# Mutating a minibinder against CcgAII

The starting design was an 86-residue helical minibinder that lay against the CcgAII protein of Enterobacterales through its third and fourth helices. All structures and binding outcomes here are computed predictions, not laboratory measurements.

Target: MLEHKFKTVRELKDALNECPDDAEIDISELPNNISRHGLTTVFDGKKVLICEYHDYEIINKYRNIFSELSKTEQSRCGCVYEMYQRNLSTAIDGYLSELTQEDKRKVIQLARAEFDYISPEEITEAIRQNQEDGYCSHGLDPNCCPLGCGDI

Starting design: VDEKEKKLKEIAEELFKELDDDSYNRYFSKKTYRPFKKIKKEVKFLMRLLEKSDDEEKKKYIQKLIKKLIIILIKLLEEAKKKAKQ

Predicted structure:
Amino acid sequence: MLEHKFKTVRELKDALNECPDDAEIDISELPNNISRHGLTTVFDGKKVLICEYHDYEIINKYRNIFSELSKTEQSRCGCVYEMYQRNLSTAIDGYLSELTQEDKRKVIQLARAEFDYISPEEITEAIRQNQEDGYCSHGLDPNCCPLGCGDI
Amino acid sequence: VDEKEKKLKEIAEELFKELDDDSYNRYFSKKTYRPFKKIKKEVKFLMRLLEKSDDEEKKKYIQKLIKKLIIILIKLLEEAKKKAKQ
């Protein structure tokens, strides 16, 4: 990936000159605050993304980490979505503790949007609700579950 | 192989178009939607696993699960529609 920070029109023109004229343009969501830490272009060979430089670094780093966690948890869940979601969310929580509050908010937004993240409080409530309702991990009465929960 | 998988995806997509997380209250309460929502998420997850799997035995197992769960979703939706009409 090729990236170029910019603050001026000249710098932006220079960054775009290194890209094909027919490259698609995308713009990441910018924070709704008055301070910006600088913008960057990121060219991946097909698209030019315009985003905050710090946000690009943080989001890209954690997207890669969470993608690997997701692959691991997909192999461990026994085809049960609720177990996948809980395990992945718990693994993600381990990474959130190392972040500043501002970065944490953005990384949580990524996790919810792309990795089905739920908070520890939401996990606790989901477990309590399943127990109260008598559901198996698939949301059904174990005796009626097509995945064999009642066959034990 | 691909014909059964394609058909299951089409059925699921049509079913999910009628009810998303923002329109469920048309037929369901929050409590009665919970089992439907859980199975919907399970079907979506299984379809992702199906796309990524190279193992034909695992793919057949996942397709069988998806089919069973779709039947349950249809029953839950039909039952909810009957209650909403009464």

On binder helix 3, Phe45 sat among target Gln74, Cys77, Cys79, Val80, Tyr81 and Tyr84, and Glu42 met the backbone of target Tyr81. Binder Arg34 and Lys38 formed salt bridges with target Asp133 and Glu82, respectively. Helix 4 rested on target loop residues Leu140, Pro146 and Leu147. Each variant was made from, and compared with, the working design, meaning the best one so far.

## E42D/R48Q/K68I

Binder Glu42 lay against target Val80 and Tyr81, Arg48 grazed target Tyr84, and Lys68 on helix 4 touched target Pro146. The modelled interface deteriorated. The shorter Asp42 kept the backbone hydrogen bond but lost the packing, Gln48 had no lasting contact, and Ile68 still met target Pro146. Lost packing may have contributed, but no mutation was isolated.

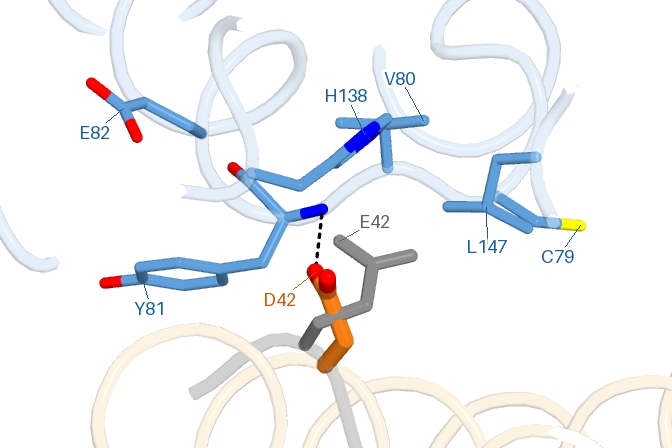
E42D, with the old side chain gray, the new one orange, and target residues including Val80 and Tyr81 blue. Here and below, any dashes link polar atoms that lie close in one sampled model; only those that persist from model to model count as bonds in the text.

## I39Q/E42L

On helix 3, Ile39 leaned on target Leu140, and Glu42 bonded to the target backbone. This variant was expected to be a far weaker binder and could not be placed reliably. A leucine side chain cannot form hydrogen bonds, which may explain the loss, although Gln39 could have shared in it.

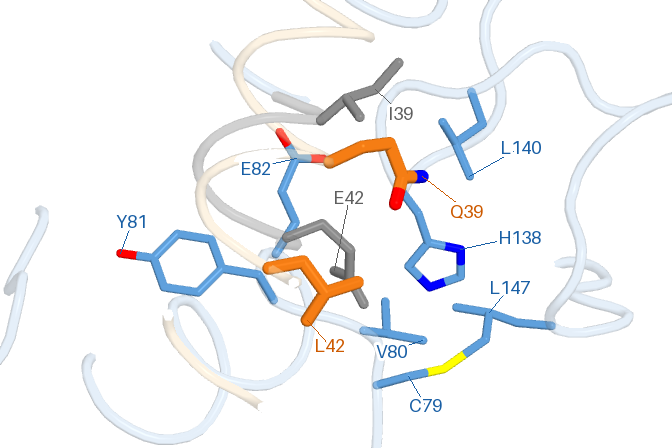
I39Q/E42L near target Val80, Tyr81 and Leu140.

## F45K

Binder Phe45 covered the target patch around Cys79 and Tyr81. With lysine there, the modelled interface deteriorated sharply, and no dependable binding geometry remained. A flexible, charged chain was probably a poor substitute for a broad ring on this largely nonpolar surface.

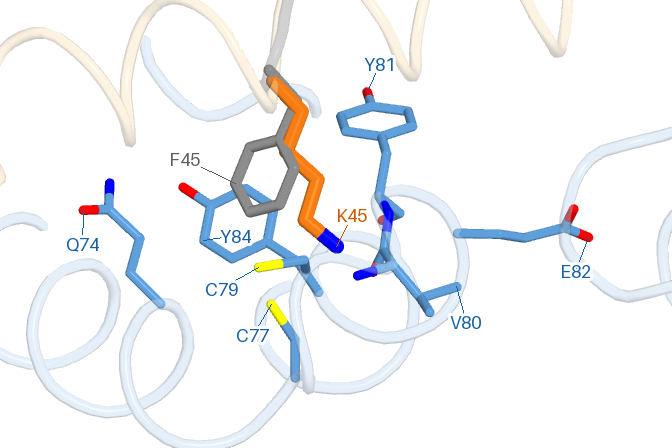
F45K overlaid on the earlier pose, among target Cys79, Val80, Tyr81 and Tyr84.

## I39E/I72Y

Both binder isoleucines touched target Leu140, and Ile72, on helix 4, also reached target Pro146. Predicted binding was about the same. Glu39 and Tyr72 both hydrogen-bonded to target Asp141, the glutamate to its backbone, and the tyrosine also met target Cys144. New polar contacts apparently offset the lost packing.

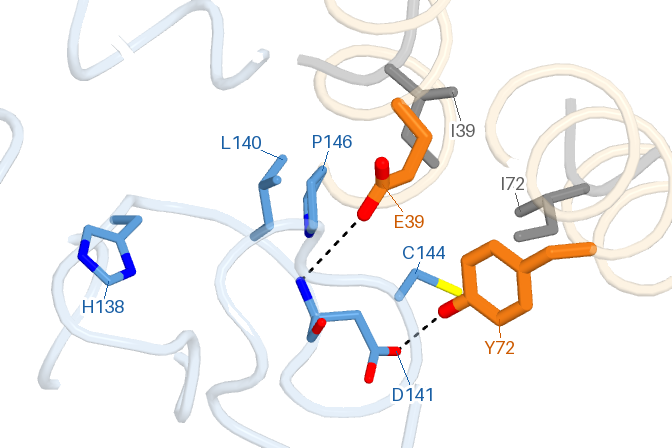
I39E/I72Y beside target Leu140, Asp141 and Cys144.

## Y33R/E42D/R48L

Along helix 3, Tyr33 had no lasting partner, Glu42 met target Val80 and Tyr81, and Arg48 brushed target Tyr84. The modelled interface held level. Arg33 stayed free, Asp42 kept only the backbone bond, and Leu48 grazed target Gln74. Aspartate was thus tolerable here, so it need not have caused the earlier loss with E42D/R48Q/K68I.

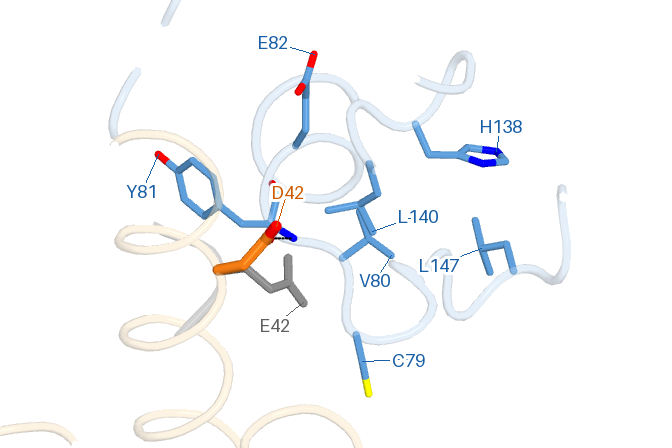
E42D near target Cys79, Val80 and Tyr81.

## F45N/L49P/K68L

Binder Phe45 and Leu49 shared target Gln74 and Cys79, while Lys68 rested on target Pro146. The variant was expected to be a much weaker binder, and its placement was uncertain. Asparagine removed the ring and proline could have distorted helix 3; either might have sufficed.

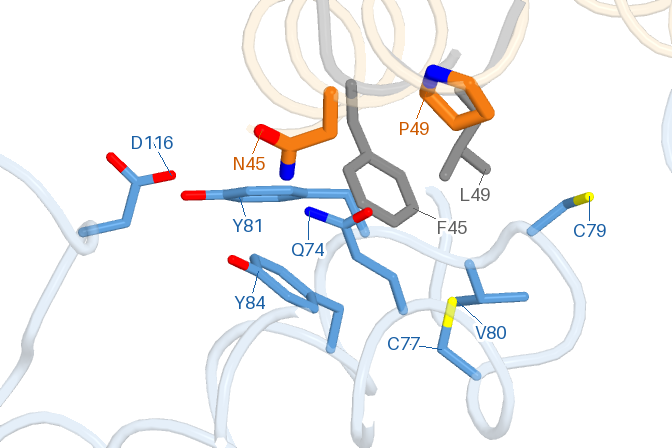
F45N/L49P overlaid on the earlier pose, near target Gln74, Cys79 and Tyr84.

## I39F/E42K/K68R

Binder Ile39, Glu42 and Lys68 touched target Leu140, Tyr81 and Pro146, respectively. The modelled interface deteriorated severely, leaving no trustworthy contacts. A long, positive lysine may have fitted poorly against the target backbone, though crowding by Phe39 was also possible.

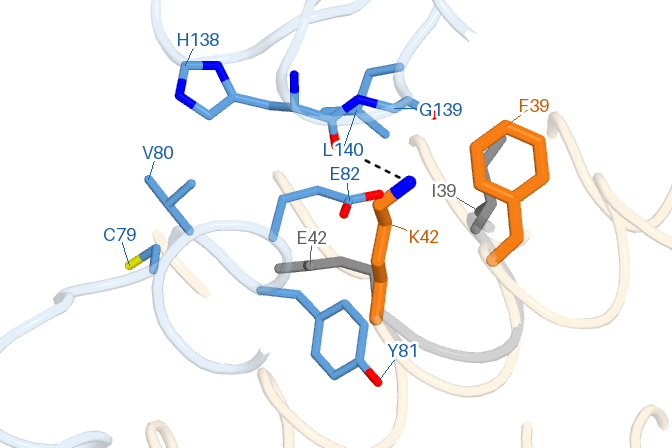
I39F/E42K near target Tyr81, Glu82 and Leu140.

## K37R/K52Q

On helix 3, Lys37 made no persistent contact and Lys52 only skimmed target Gln74. The modelled interface improved, and this became the working design. Arg37 remained unengaged, while Gln52 hydrogen-bonded to target Gln74. Pairing two amides, each both donor and acceptor, was a plausible benefit, although neither mutation was tested alone.

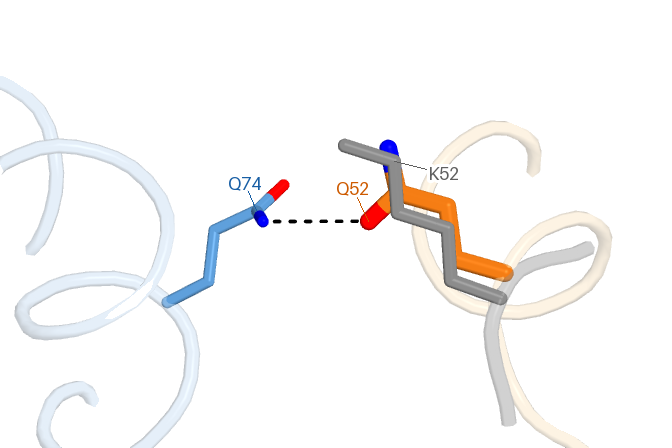
K52Q beside target Gln74.

## E42Q

Binder Glu42 still lay against target Val80 and bonded to the backbone of target Tyr81. The glutamine variant was expected to be a stronger binder and was carried forward. Gln42 bonded to the backbones of both target Cys79 and Tyr81. Elsewhere, binder Lys68 gained packing with target Pro146, and Leu46 lost it with target Cys79. Glutamine keeps glutamate's reach, sheds its charge and adds a hydrogen-bond donor, which probably suited a backbone offering both NH and carbonyl groups.

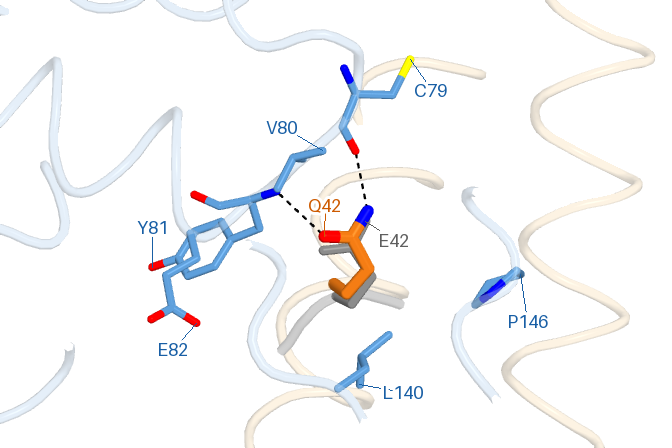
E42Q near target Cys79, Val80 and Tyr81.

## F28M/K30P

Neither Phe28, in a binder loop, nor Lys30, early in helix 3, engaged the target. Predicted binding was essentially unchanged. The replacements also stayed clear, although binder Leu46 regained target Cys79 and Arg34 lost its bond to target Asn130. Proline is often tolerated near the start of a helix.

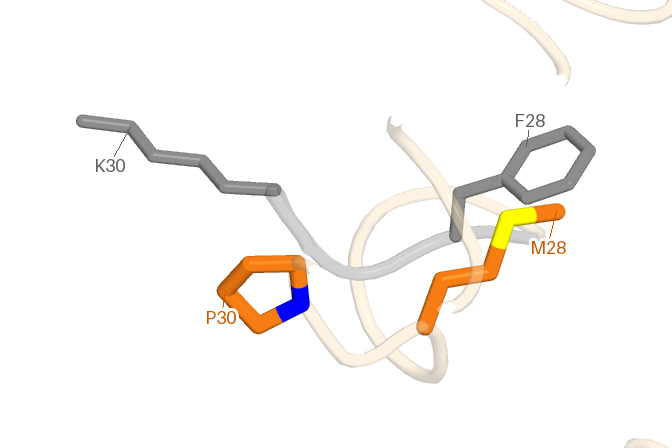
F28M/K30P, with no target residue close enough to draw.

## K6R

Lys6 lay on binder helix 1, outside the interface. The variant was expected to be neither a stronger nor a weaker binder. Arg6 kept the charge and likewise had no partner; contacts shifted elsewhere without evident net effect.

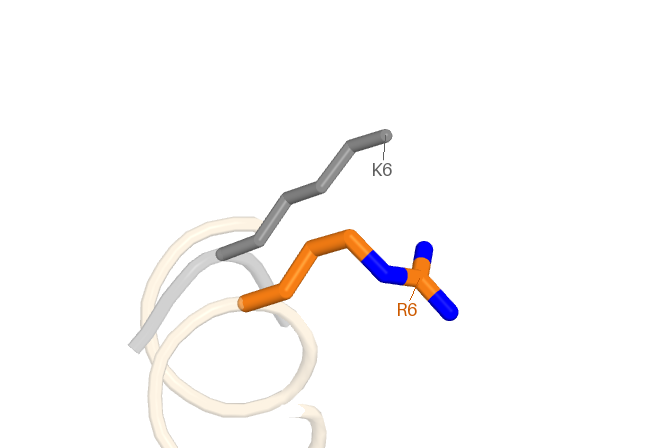
K6R, with no target residue nearby.

## K41I/Q42F/F45L

Binder Lys41, Gln42 and Phe45 all converged on target Tyr81. The modelled interface deteriorated greatly, and no reliable arrangement emerged. Losing the hydrogen-bonding amide and the ring at position 45 together probably outweighed anything the new hydrophobic side chains offered.

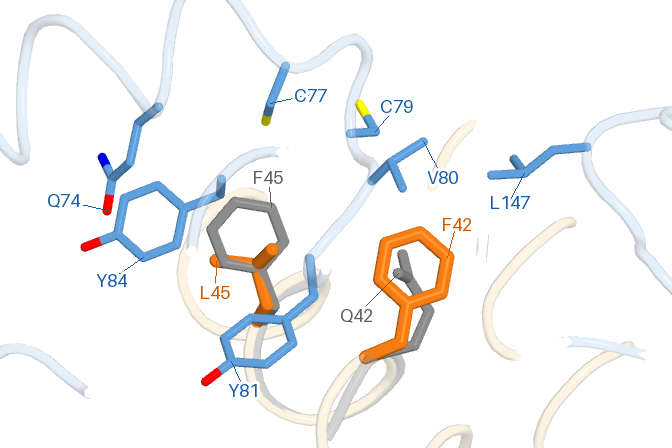
Q42F/F45L overlaid on the earlier pose, near target Cys79, Val80 and Tyr81.

## I72A

By now Ile72 on helix 4 only brushed target Cys144. Trimming it left predicted binding about level. Ala72 had no lasting contact, binder Leu69 lost target Pro146, and Leu46 regained target Cys79. Position 72 appeared to contribute little.

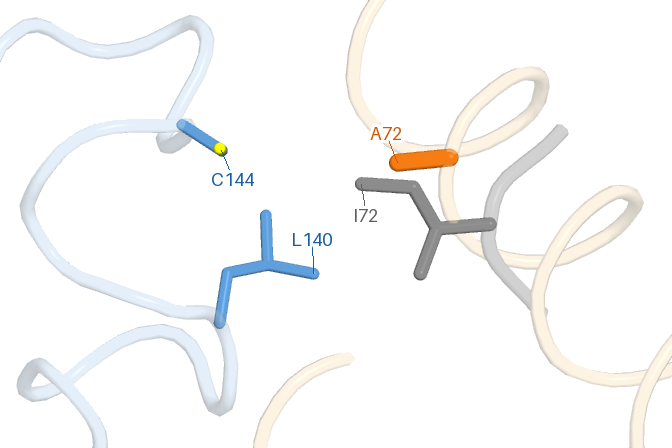
I72A near target Leu140 and Cys144.

## I39V/F45K/L46V

Binder Ile39 met target Leu140, Phe45 filled its patch, and Leu46 grazed target Cys79. A far weaker binder was predicted, with no settled position on the target. F45K alone had done similar damage, so the valines could not be judged.

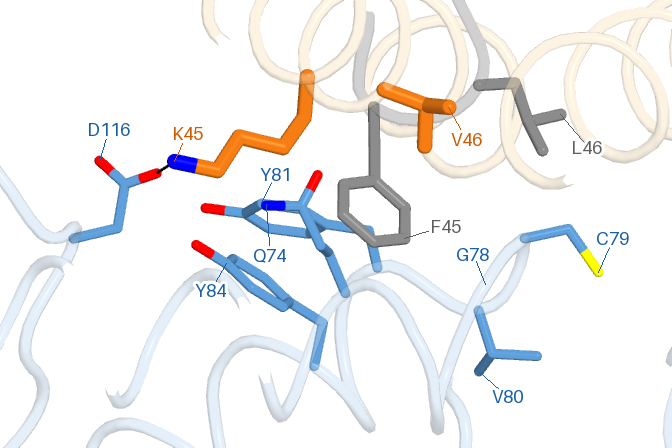
F45K/L46V near target Cys79, Tyr81 and Tyr84.

## K6R/F28M/P35H

Binder Lys6 and Phe28 were unengaged, and Pro35 on helix 3 lightly touched target Tyr135. The modelled interface improved, and all three mutations entered the working design. His35 lay against target Tyr135 and Leu140. Binder Lys31 gained packing and a backbone hydrogen bond at target Asp133, while Arg34 lost its bond to target Asn130. Arg6 and Met28 made no contacts and had appeared in neutral variants, so the broad histidine ring was the likeliest contributor, though it was never tested alone.

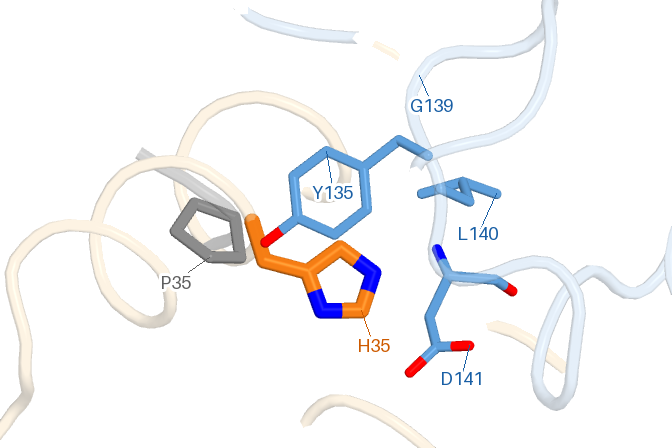
P35H beside target Tyr135 and Leu140.

## E10R/K58E/K59R

Glu10 on helix 1 and Lys58 and Lys59 on helix 4 had no regular target partners. The modelled interface was much the same. Their replacements found none either, suggesting that charge mattered little at these sites.

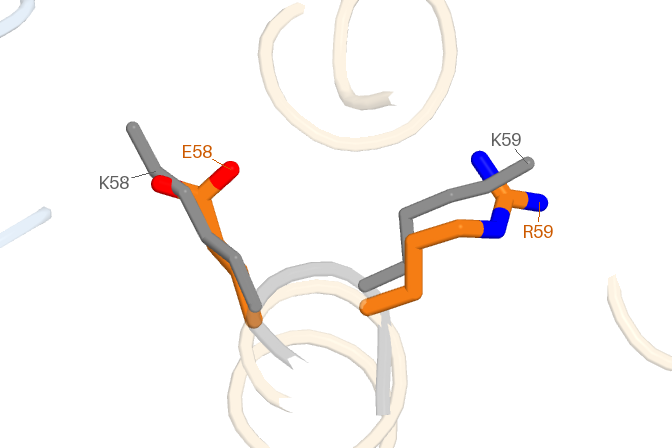
K58E/K59R, with no target residue in range.

## D20E/I71P

Asp20 on helix 1 and Ile71 on helix 4 lay outside the contact surface. Expected binding hardly moved. Neither new residue engaged the target, though binder Tyr61 reached target Cys79. The contacts did not explain why a helix-breaking proline was tolerated.

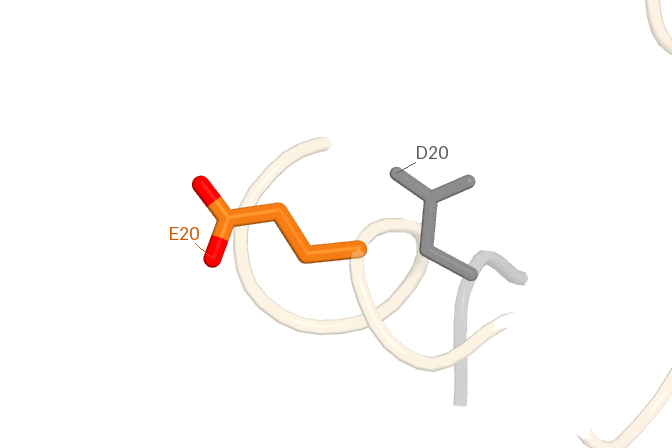
D20E, with the old binder overlaid on the new pose and no target residue nearby.

## I39L/R48L/L69H

Binder Ile39 touched target Leu140, Arg48 now bonded to target Gln74, and Leu69 on helix 4 met target Pro146. The variant was expected to be a comparable binder. Leu39 lost contact, Leu48 merely grazed target Gln74, and Gln52 lost its bond there, while His69 met target Cys144. These contacts did not readily explain the even outcome.

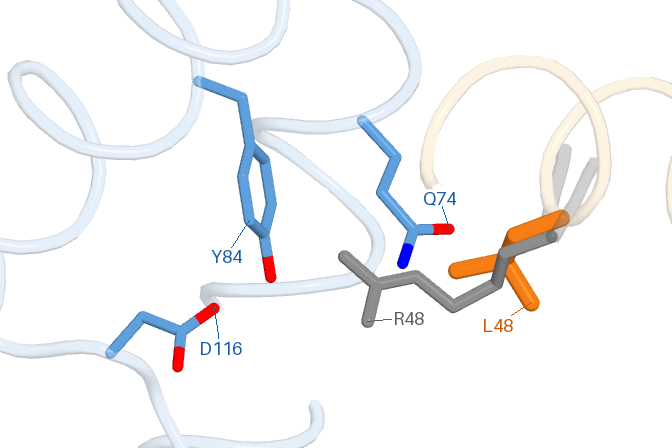
R48L near target Gln74, Tyr84 and Asp116.

## The final design

The best design combined K6R/F28M/P35H/K37R/E42Q/K52Q. It had a confidently modelled interface and was expected to be a far stronger binder than the start.

Final design: VDEKERKLKEIAEELFKELDDDSYNRYMSKKTYRHFRKIKKQVKFLMRLLEQSDDEEKKKYIQKLIKKLIIILIKLLEEAKKKAKQ

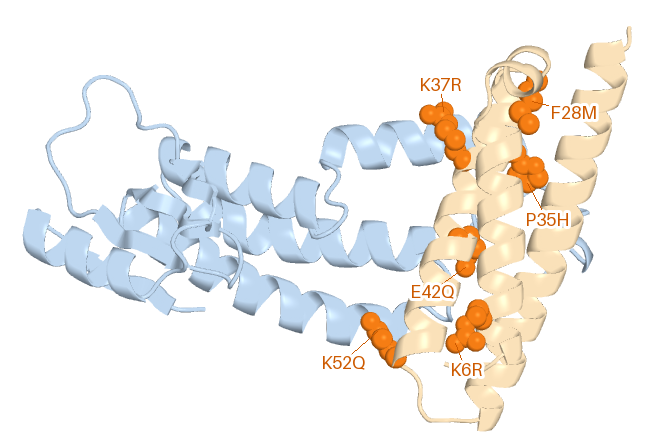
The final complex, with the target pale blue, the binder pale orange and the mutated side chains as orange spheres.

## What CcgAII wants from a binder

The predictions favored an interface carried by helix 3, with phenylalanine at position 45 on the target patch around Cys79 and Tyr81, and glutamine at 42 bonding to the backbone of those residues. Every variant that replaced Phe45, or put leucine, phenylalanine or lysine at 42, was predicted to bind far more weakly, although only F45K was tested alone.

With less certainty, they favored histidine at 35 against target Tyr135 and Leu140, and glutamine at 52 facing target Gln74. Positive side chains at 34 and 38 paired with target Asp133 and Glu82 but were never varied.

Helix 4 supplied mostly nonpolar packing around target Pro146. Binder positions 39, 48, 69 and 72 accepted some substitutions, and variants confined to noncontacting positions changed little. The predictions argued mainly against sacrificing the aromatic anchor at 45 or trading the backbone hydrogen bonds at 42 for hydrophobic bulk or positive charge.